The target is a galectin from the sea snail Littorina saxatilis, and the sequence given here may cover just one domain of the protein.

Target sequence: MSTSKVLLYKARSPPFHLPLDCVGIGMVLDIDGRRTENEAFSINLSSAPDLSKDVFIHFSPRPQQNKIVLNTMKDGKWCKEESIPWYDMFDINIDFKLRLTAAQNGYEIYDRRDVPRLIGTFAYRQKMECNYLVFGGQGCTISFAERD

Starting binder, a minibinder of 76 residues: LLNVDLSGLPPKVREFMQDFLYVLDRVQGRLMRKFVRALREAGGDPKKIAQLIEEYAKARVEDTEQTYALVAEQNQ

Structure prediction before any mutation:
Amino acid sequence: MSTSKVLLYKARSPPFHLPLDCVGIGMVLDIDGRRTENEAFSINLSSAPDLSKDVFIHFSPRPQQNKIVLNTMKDGKWCKEESIPWYDMFDINIDFKLRLTAAQNGYEIYDRRDVPRLIGTFAYRQKMECNYLVFGGQGCTISFAERD
Amino acid sequence: LLNVDLSGLPPKVREFMQDFLYVLDRVQGRLMRKFVRALREAGGDPKKIAQLIEEYAKARVEDTEQTYALVAEQNQ
């Protein structure tokens, strides 16, 4: 039975990053926050403390485009964008409880406000060797982050 | 949550205890849910149950130590 590691427990707004050790298949990352503005924000697993090198998954709710964008960055260049439909957990002034897992066949993204509900998936496009959890944009406040 | 009266403590001690108890409550709740799920999956097997209790006790200590280290570093 493994313990979890708390990465953040006081509220912060993007942009910022947190160190993230030992990432691989079996990772469970829980992130609590609240969308506060009509601007996009993103949650990223990155090799750098910013989005300048490799980003293994970019997860970006984009309220003005009414969708959530998923992508990877290889050698500093964005790859083919995917999207999933807007999800109401990210409606303005709603507290979201997000779970990101590294499953056998790709990333899984859950709404965990109640019983975890899968809202999206994203295939691995490169070997995950991330060292940072990076929060981009400015349309939210992040209040808690924990990895299992 | 613990409803412990902290009002008599020096301000820095009160802030530390508030943060420590908040984080610890969150991580212990998650650990307890993992433990209960594992117990259900053990199906009453005494050997599996004993192993799970031992693992849970060890994980409780680790969670407490990690919470102290995090809050003591004041990296919020």

The site takes in the target's N-terminal stretch, from Met1 to Lys10, and a neighbouring strand surface bearing Phe144 and the acidic Asp30, Asp32, Glu146 and Asp148. The binder meets it with two helices. All structures and outcomes here are computed, and none comes from an assay. Each trial makes one change to the running best, which at first is the starting binder.

Q: What does Gln76Trp do, in the loop at the binder's C-terminus?

A: Predicted affinity stays about the same. Neither glutamine nor tryptophan keeps steady contact with the target, so the large ring appears to have nothing to rest against. Elsewhere, the salt bridge from binder Glu15 to target Lys10 drops out of the model. The change is not kept.

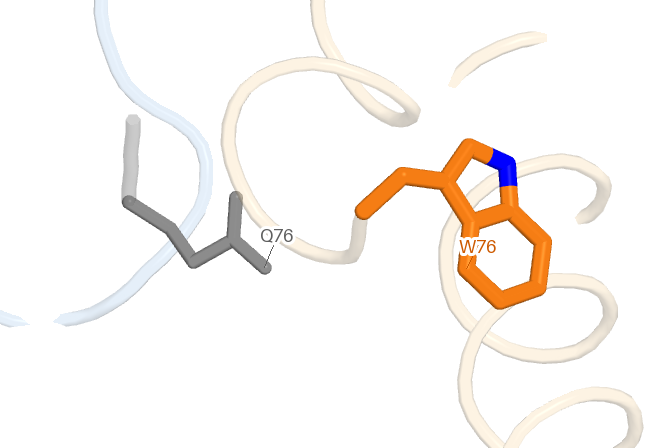
Gln76Trp, with the old binder laid onto the new pose and no target residue near enough to draw; close-ups show the old side chain in gray, the new in orange and target residues in blue. Throughout, dashed lines are the polar contacts of just the one model drawn; a bond that most other predictions lack is treated as absent in the text.

Q: How does Leu31Ala, in the first helix, affect the design?

A: It is predicted to weaken binding, and leucine stays. Leu31 lies against target Met1, as do binder Phe35 and Tyr56. The alanine variant cannot be placed reliably on the target, but a likely explanation is that a lone methyl group leaves the greasy methionine side chain poorly covered.

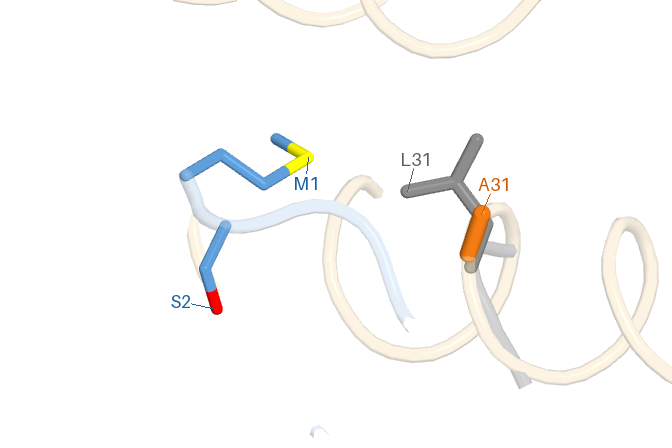
Leu31Ala beside target Met1 and Ser2.

Q: What follows from Asp19Asn, earlier in the same helix?

A: The variant is predicted to bind worse and is set aside. Asp19 touches target Tyr9 and forms a salt bridge with target Lys10. Asparagine has nearly the same shape but no charge, which points to the lost ion pair as the cause, although the model gives no dependable arrangement to check this against.

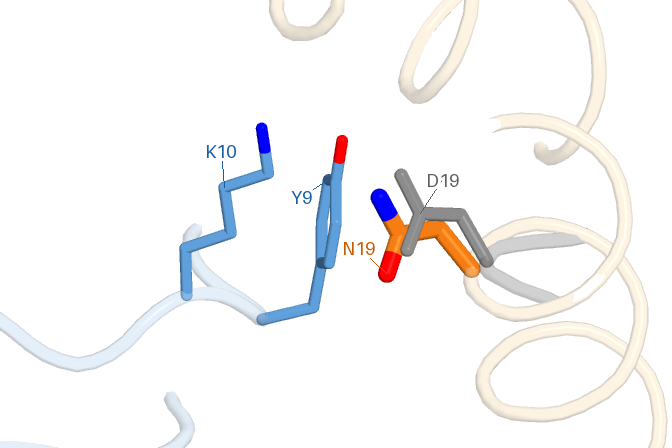
Asp19Asn with target Tyr9 and Lys10.

Q: What happens with Arg30Leu in the first helix?

A: Predicted affinity decreases, so arginine remains. Binder Arg30 forms salt bridges with target Asp30, Glu146 and Asp148, despite the like charge of target Arg99 nearby. The leucine variant's position on the target is uncertain. A shorter, nonpolar side chain presumably leaves that acidic cluster without a partner.

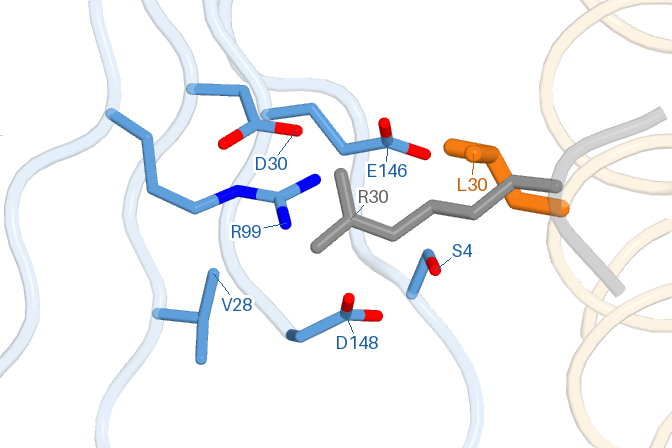
Arg30Leu near target Asp30, Arg99, Glu146 and Asp148.

Q: How does the binder respond to Val71Tyr in its second helix?

A: It is predicted to bind far worse, and the change is dropped. The compact Val71 sits against the ring of target Tyr9. A tyrosine may be too bulky for that space, but no trustworthy complex emerges, so crowding is only an inference.

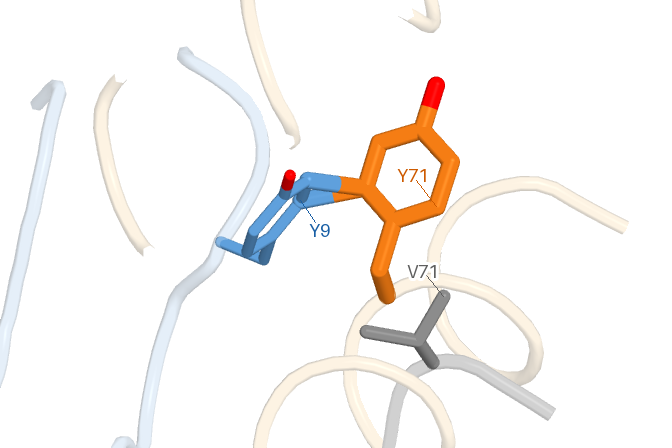
Val71Tyr next to target Tyr9.

Q: What is the effect of Asp63Asn, midway along the second helix?

A: It is expected to enhance affinity, and the variant becomes the running best. Both aspartate and asparagine rest against target Thr3, so the contacts do not explain the gain. One possibility is that a neutral amide is easier to shield from water than a carboxylate with no positive partner on the target.

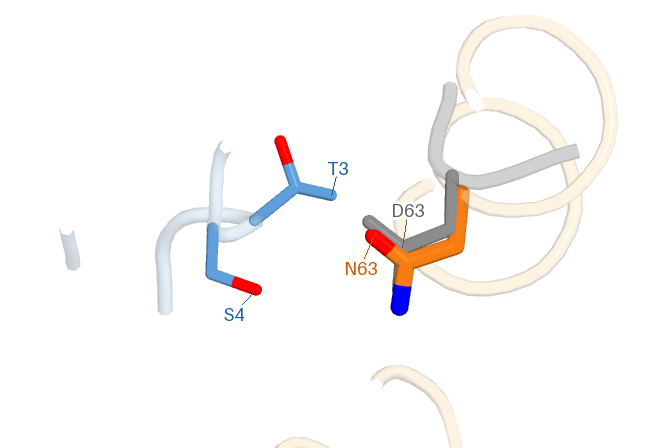
Asp63Asn beside target Thr3 and Ser4.

Q: What comes of Lys34Glu, a charge reversal in the first helix?

A: This is expected to reduce affinity, and lysine is retained. Lys34 hydrogen bonds to the backbone of target Ser2 and forms a salt bridge with target Asp148. Glutamate loses both and only brushes target Met1 and Ser2, suggesting that this position needs a positively charged hydrogen bond donor.

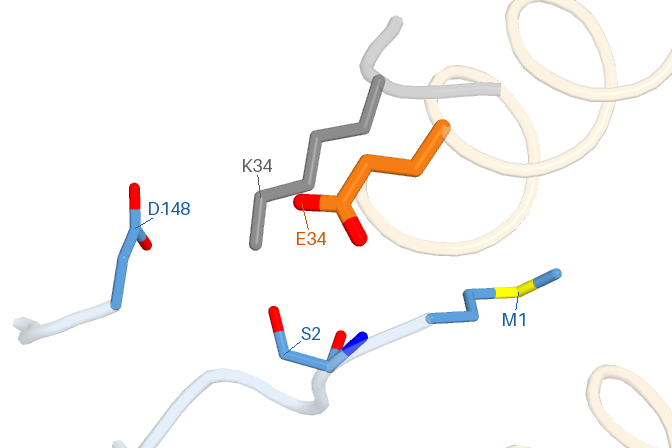
Lys34Glu with target Met1, Ser2 and Asp148.

Q: How does Leu70Phe fare in the second helix?

A: It is predicted to strengthen binding and joins Asn63 in the running best. Leucine contacts target Val6 and Tyr9, while phenylalanine keeps these and also reaches target Leu7. The broad ring probably covers this hydrophobic stretch more fully. Binder Asn75 also gains a hydrogen bond to target Lys10.

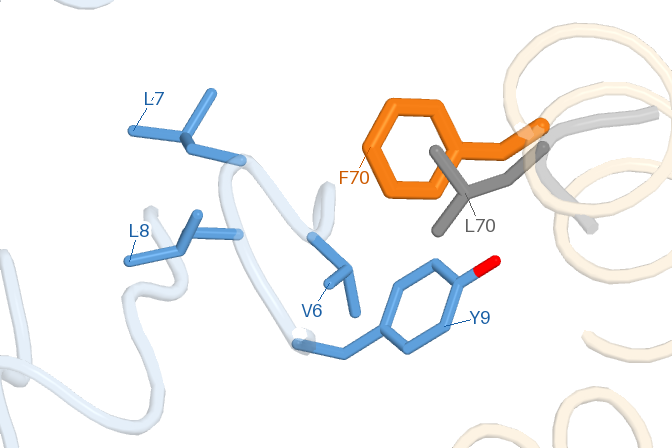
Leu70Phe against target Val6, Leu7, Leu8 and Tyr9.

Q: What does Val27Ile do in the first helix?

A: Predicted binding is essentially unchanged, so valine stays. Both side chains only graze target Ser4, Val6 and Glu146. The extra methyl group seems to be tolerated without making any firmer contact.

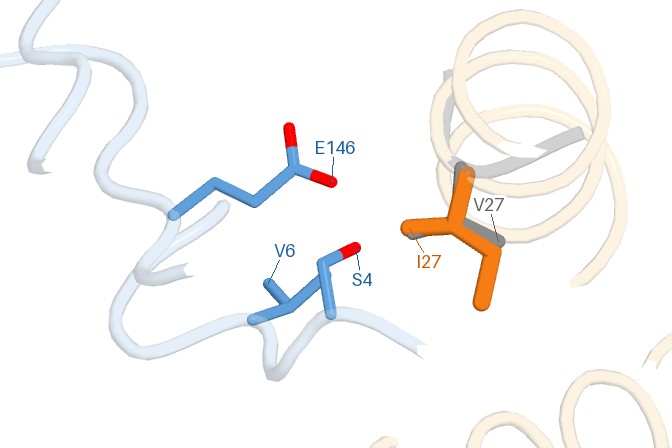
Val27Ile near target Ser4, Val6 and Glu146.

Q: What about Asn75Leu, at the end of the second helix?

A: Predicted affinity increases, and the change enters the running best. Asn75 hydrogen bonds to target Lys10, whereas leucine makes only glancing contact with target Tyr9 and Lys10, so the contacts do not account for the result. An exposed hydrogen bond is often worth little because water competes for it, and leucine's greater preference for helices may steady this end of the binder.

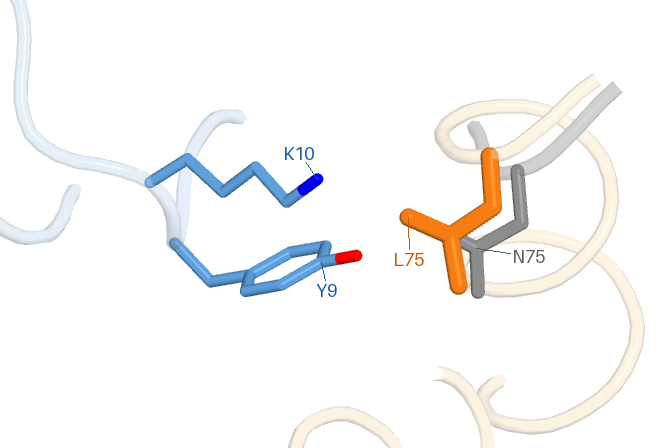
Ala-to-end of the second helix aside, Asn75Leu is shown beside target Tyr9 and Lys10.

Q: What results from Ala59Leu in the second helix?

A: The variant is predicted to bind about as well and is not adopted. Alanine only skims target Met1 and Thr3, while leucine presses against Met1, Ser2 and Thr3. Binder Lys34 and Glu55 also settle against Met1, but binder Tyr56 loses its contact there. The gains and the loss may cancel, so more contact need not mean a better design.

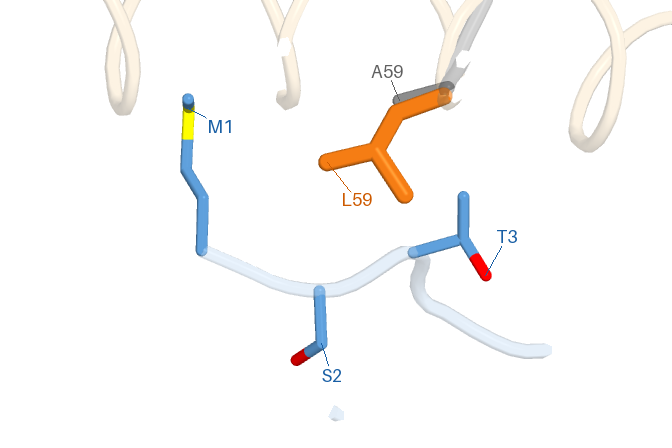
Ala59Leu with target Met1, Ser2 and Thr3.

Q: How does Glu15Asp, in the first helix, compare?

A: Predicted affinity holds roughly level, and glutamate is kept. Glu15 forms a salt bridge with target Lys10, while the shorter aspartate makes no lasting contact. That bridge appears dispensable, perhaps because binder Asp19 already pairs with the same lysine.

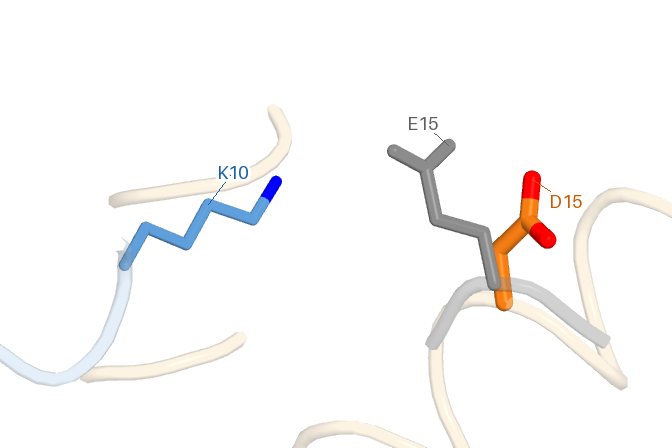
Glu15Asp near target Lys10.

Q: What happens with Arg30Ile in the first helix?

A: Predicted affinity decreases sharply, and the change is discarded. Isoleucine still touches target Glu146 but loses arginine's salt bridges to target Asp30, Glu146 and Asp148. As with leucine, a hydrocarbon side chain seems a poor match for these carboxylates.

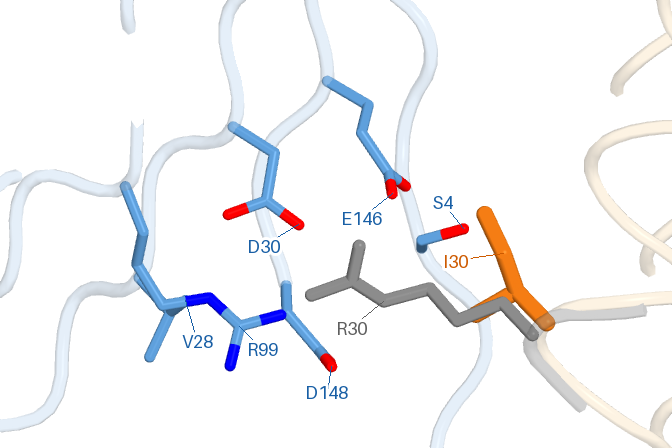
Arg30Ile near target Asp30, Arg99, Glu146 and Asp148.

Q: What does Phe70Ile do in the second helix?

A: It is predicted to weaken binding, so phenylalanine stays. Like the original leucine, isoleucine meets target Val6 and Tyr9 but misses Leu7. Binder Gln74 gains a hydrogen bond to Tyr9 while binder Asp19 loses one. Both aliphatic residues trail the aromatic one, supporting the idea that the ring's wider reach matters.

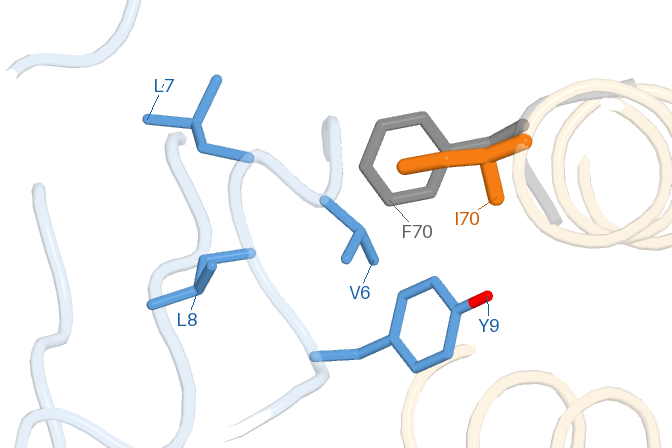
Phe70Ile against target Val6, Leu7, Leu8 and Tyr9.

Q: How does Glu55Gln, in the second helix, turn out?

A: It leaves predicted binding much as it was and is not carried forward. Glu55 hydrogen bonds to the backbone of target Met1, whereas glutamine is only loosely in touch with that residue. Neither the charge nor this hydrogen bond seems to contribute much.

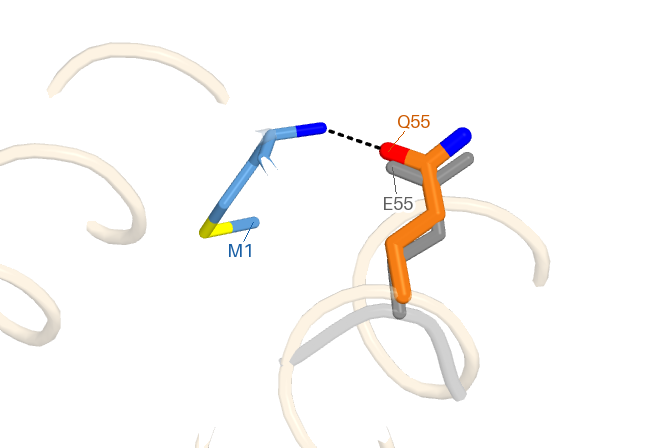
Glu55Gln beside target Met1.

Q: What is the effect of Phe35Ile in the first helix?

A: The variant is predicted to bind worse, and Phe35 remains. Both residues contact target Met1, so the contacts alone give no reason. Methionine often sits well against aromatic rings, and a smaller, branched side chain may offer it less surface or support the binder's own fold less well.

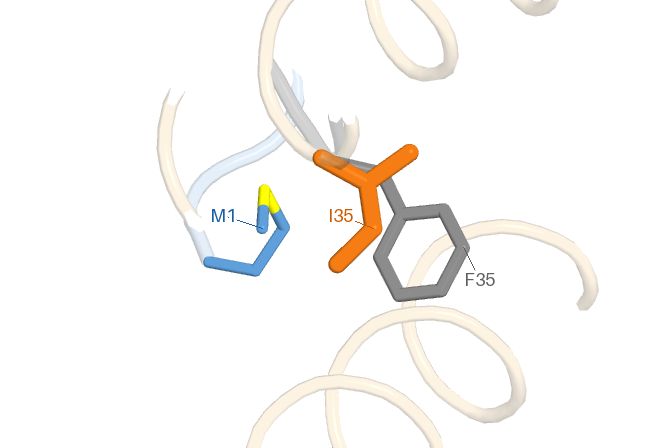
Phe35Ile beside target Met1.

Q: What follows from Arg30Asp in the first helix?

A: It is expected to reduce affinity and is not kept. Arginine's salt bridges vanish, and the new carboxylate sits close to the like charge of target Glu146. Leucine, isoleucine and aspartate all lack arginine's length and positive charge, the likeliest common reason for their losses.

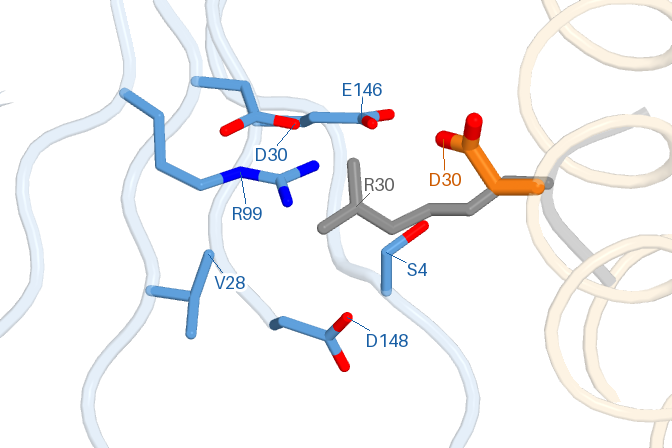
Arg30Asp near target Asp30, Arg99, Glu146 and Asp148.

Q: How does Gln66Glu, in the second helix, affect the design?

A: Predicted affinity decreases, so glutamine stays. Either residue makes only faint contact with target Thr3 and Ser4. Elsewhere, binder Lys34 gains a hydrogen bond to target Ser2, and binder Glu55 loses its bond to the Met1 backbone. These shifts offer no clear explanation, but together with Asp63Asn, the result suggests that neutral amides suit this spot better than acids.

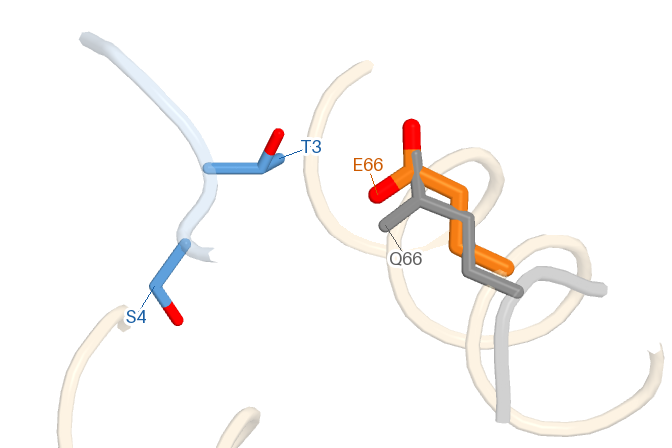
Gln66Glu near target Thr3 and Ser4.

The best design overall carries Asp63Asn/Leu70Phe/Asn75Leu. It is predicted to bind far better than the starting binder, and its interface is modelled with confidence.

Final sequence: LLNVDLSGLPPKVREFMQDFLYVLDRVQGRLMRKFVRALREAGGDPKKIAQLIEEYAKARVENTEQTYAFVAEQLQ

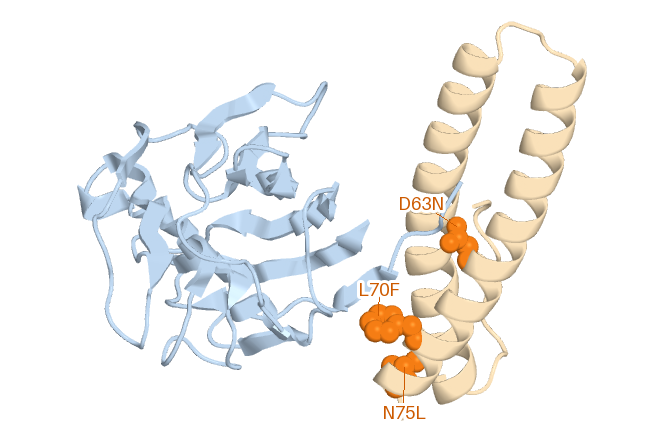
The whole final complex, with the target in pale blue, the binder in pale orange and the side chains that differ from the start as orange spheres.

The predictions favor a binder that answers the target's charges in specific places. Binder Arg30 supplies a long, positive side chain for target Asp30, Glu146 and Asp148, with Lys34 adding to it at Asp148, while an acid at binder position 19 pairs with target Lys10. Binder Tyr22, Val23 and Arg26 also line the modelled interface, though no trial tests them.

The favored nonpolar contacts depend on shape. Binder Leu31 and Phe35 cover target Met1, an aromatic ring at position 70 spans target Val6, Leu7 and Tyr9, and a compact valine at position 71 sits against Tyr9. Neutral amides are preferred at binder positions 63 and 66, near target Thr3, and leucine is preferred to asparagine at 75. The changes tried at 15, 27, 55, 59 and 76 make little predicted difference.

In the binder, the predictions argue against nonpolar or acidic replacements for Arg30, reversing the charge of Lys34, neutralizing Asp19, smaller side chains at 31, 35 or 70, acids at 63 or 66, and a bulky ring at 71.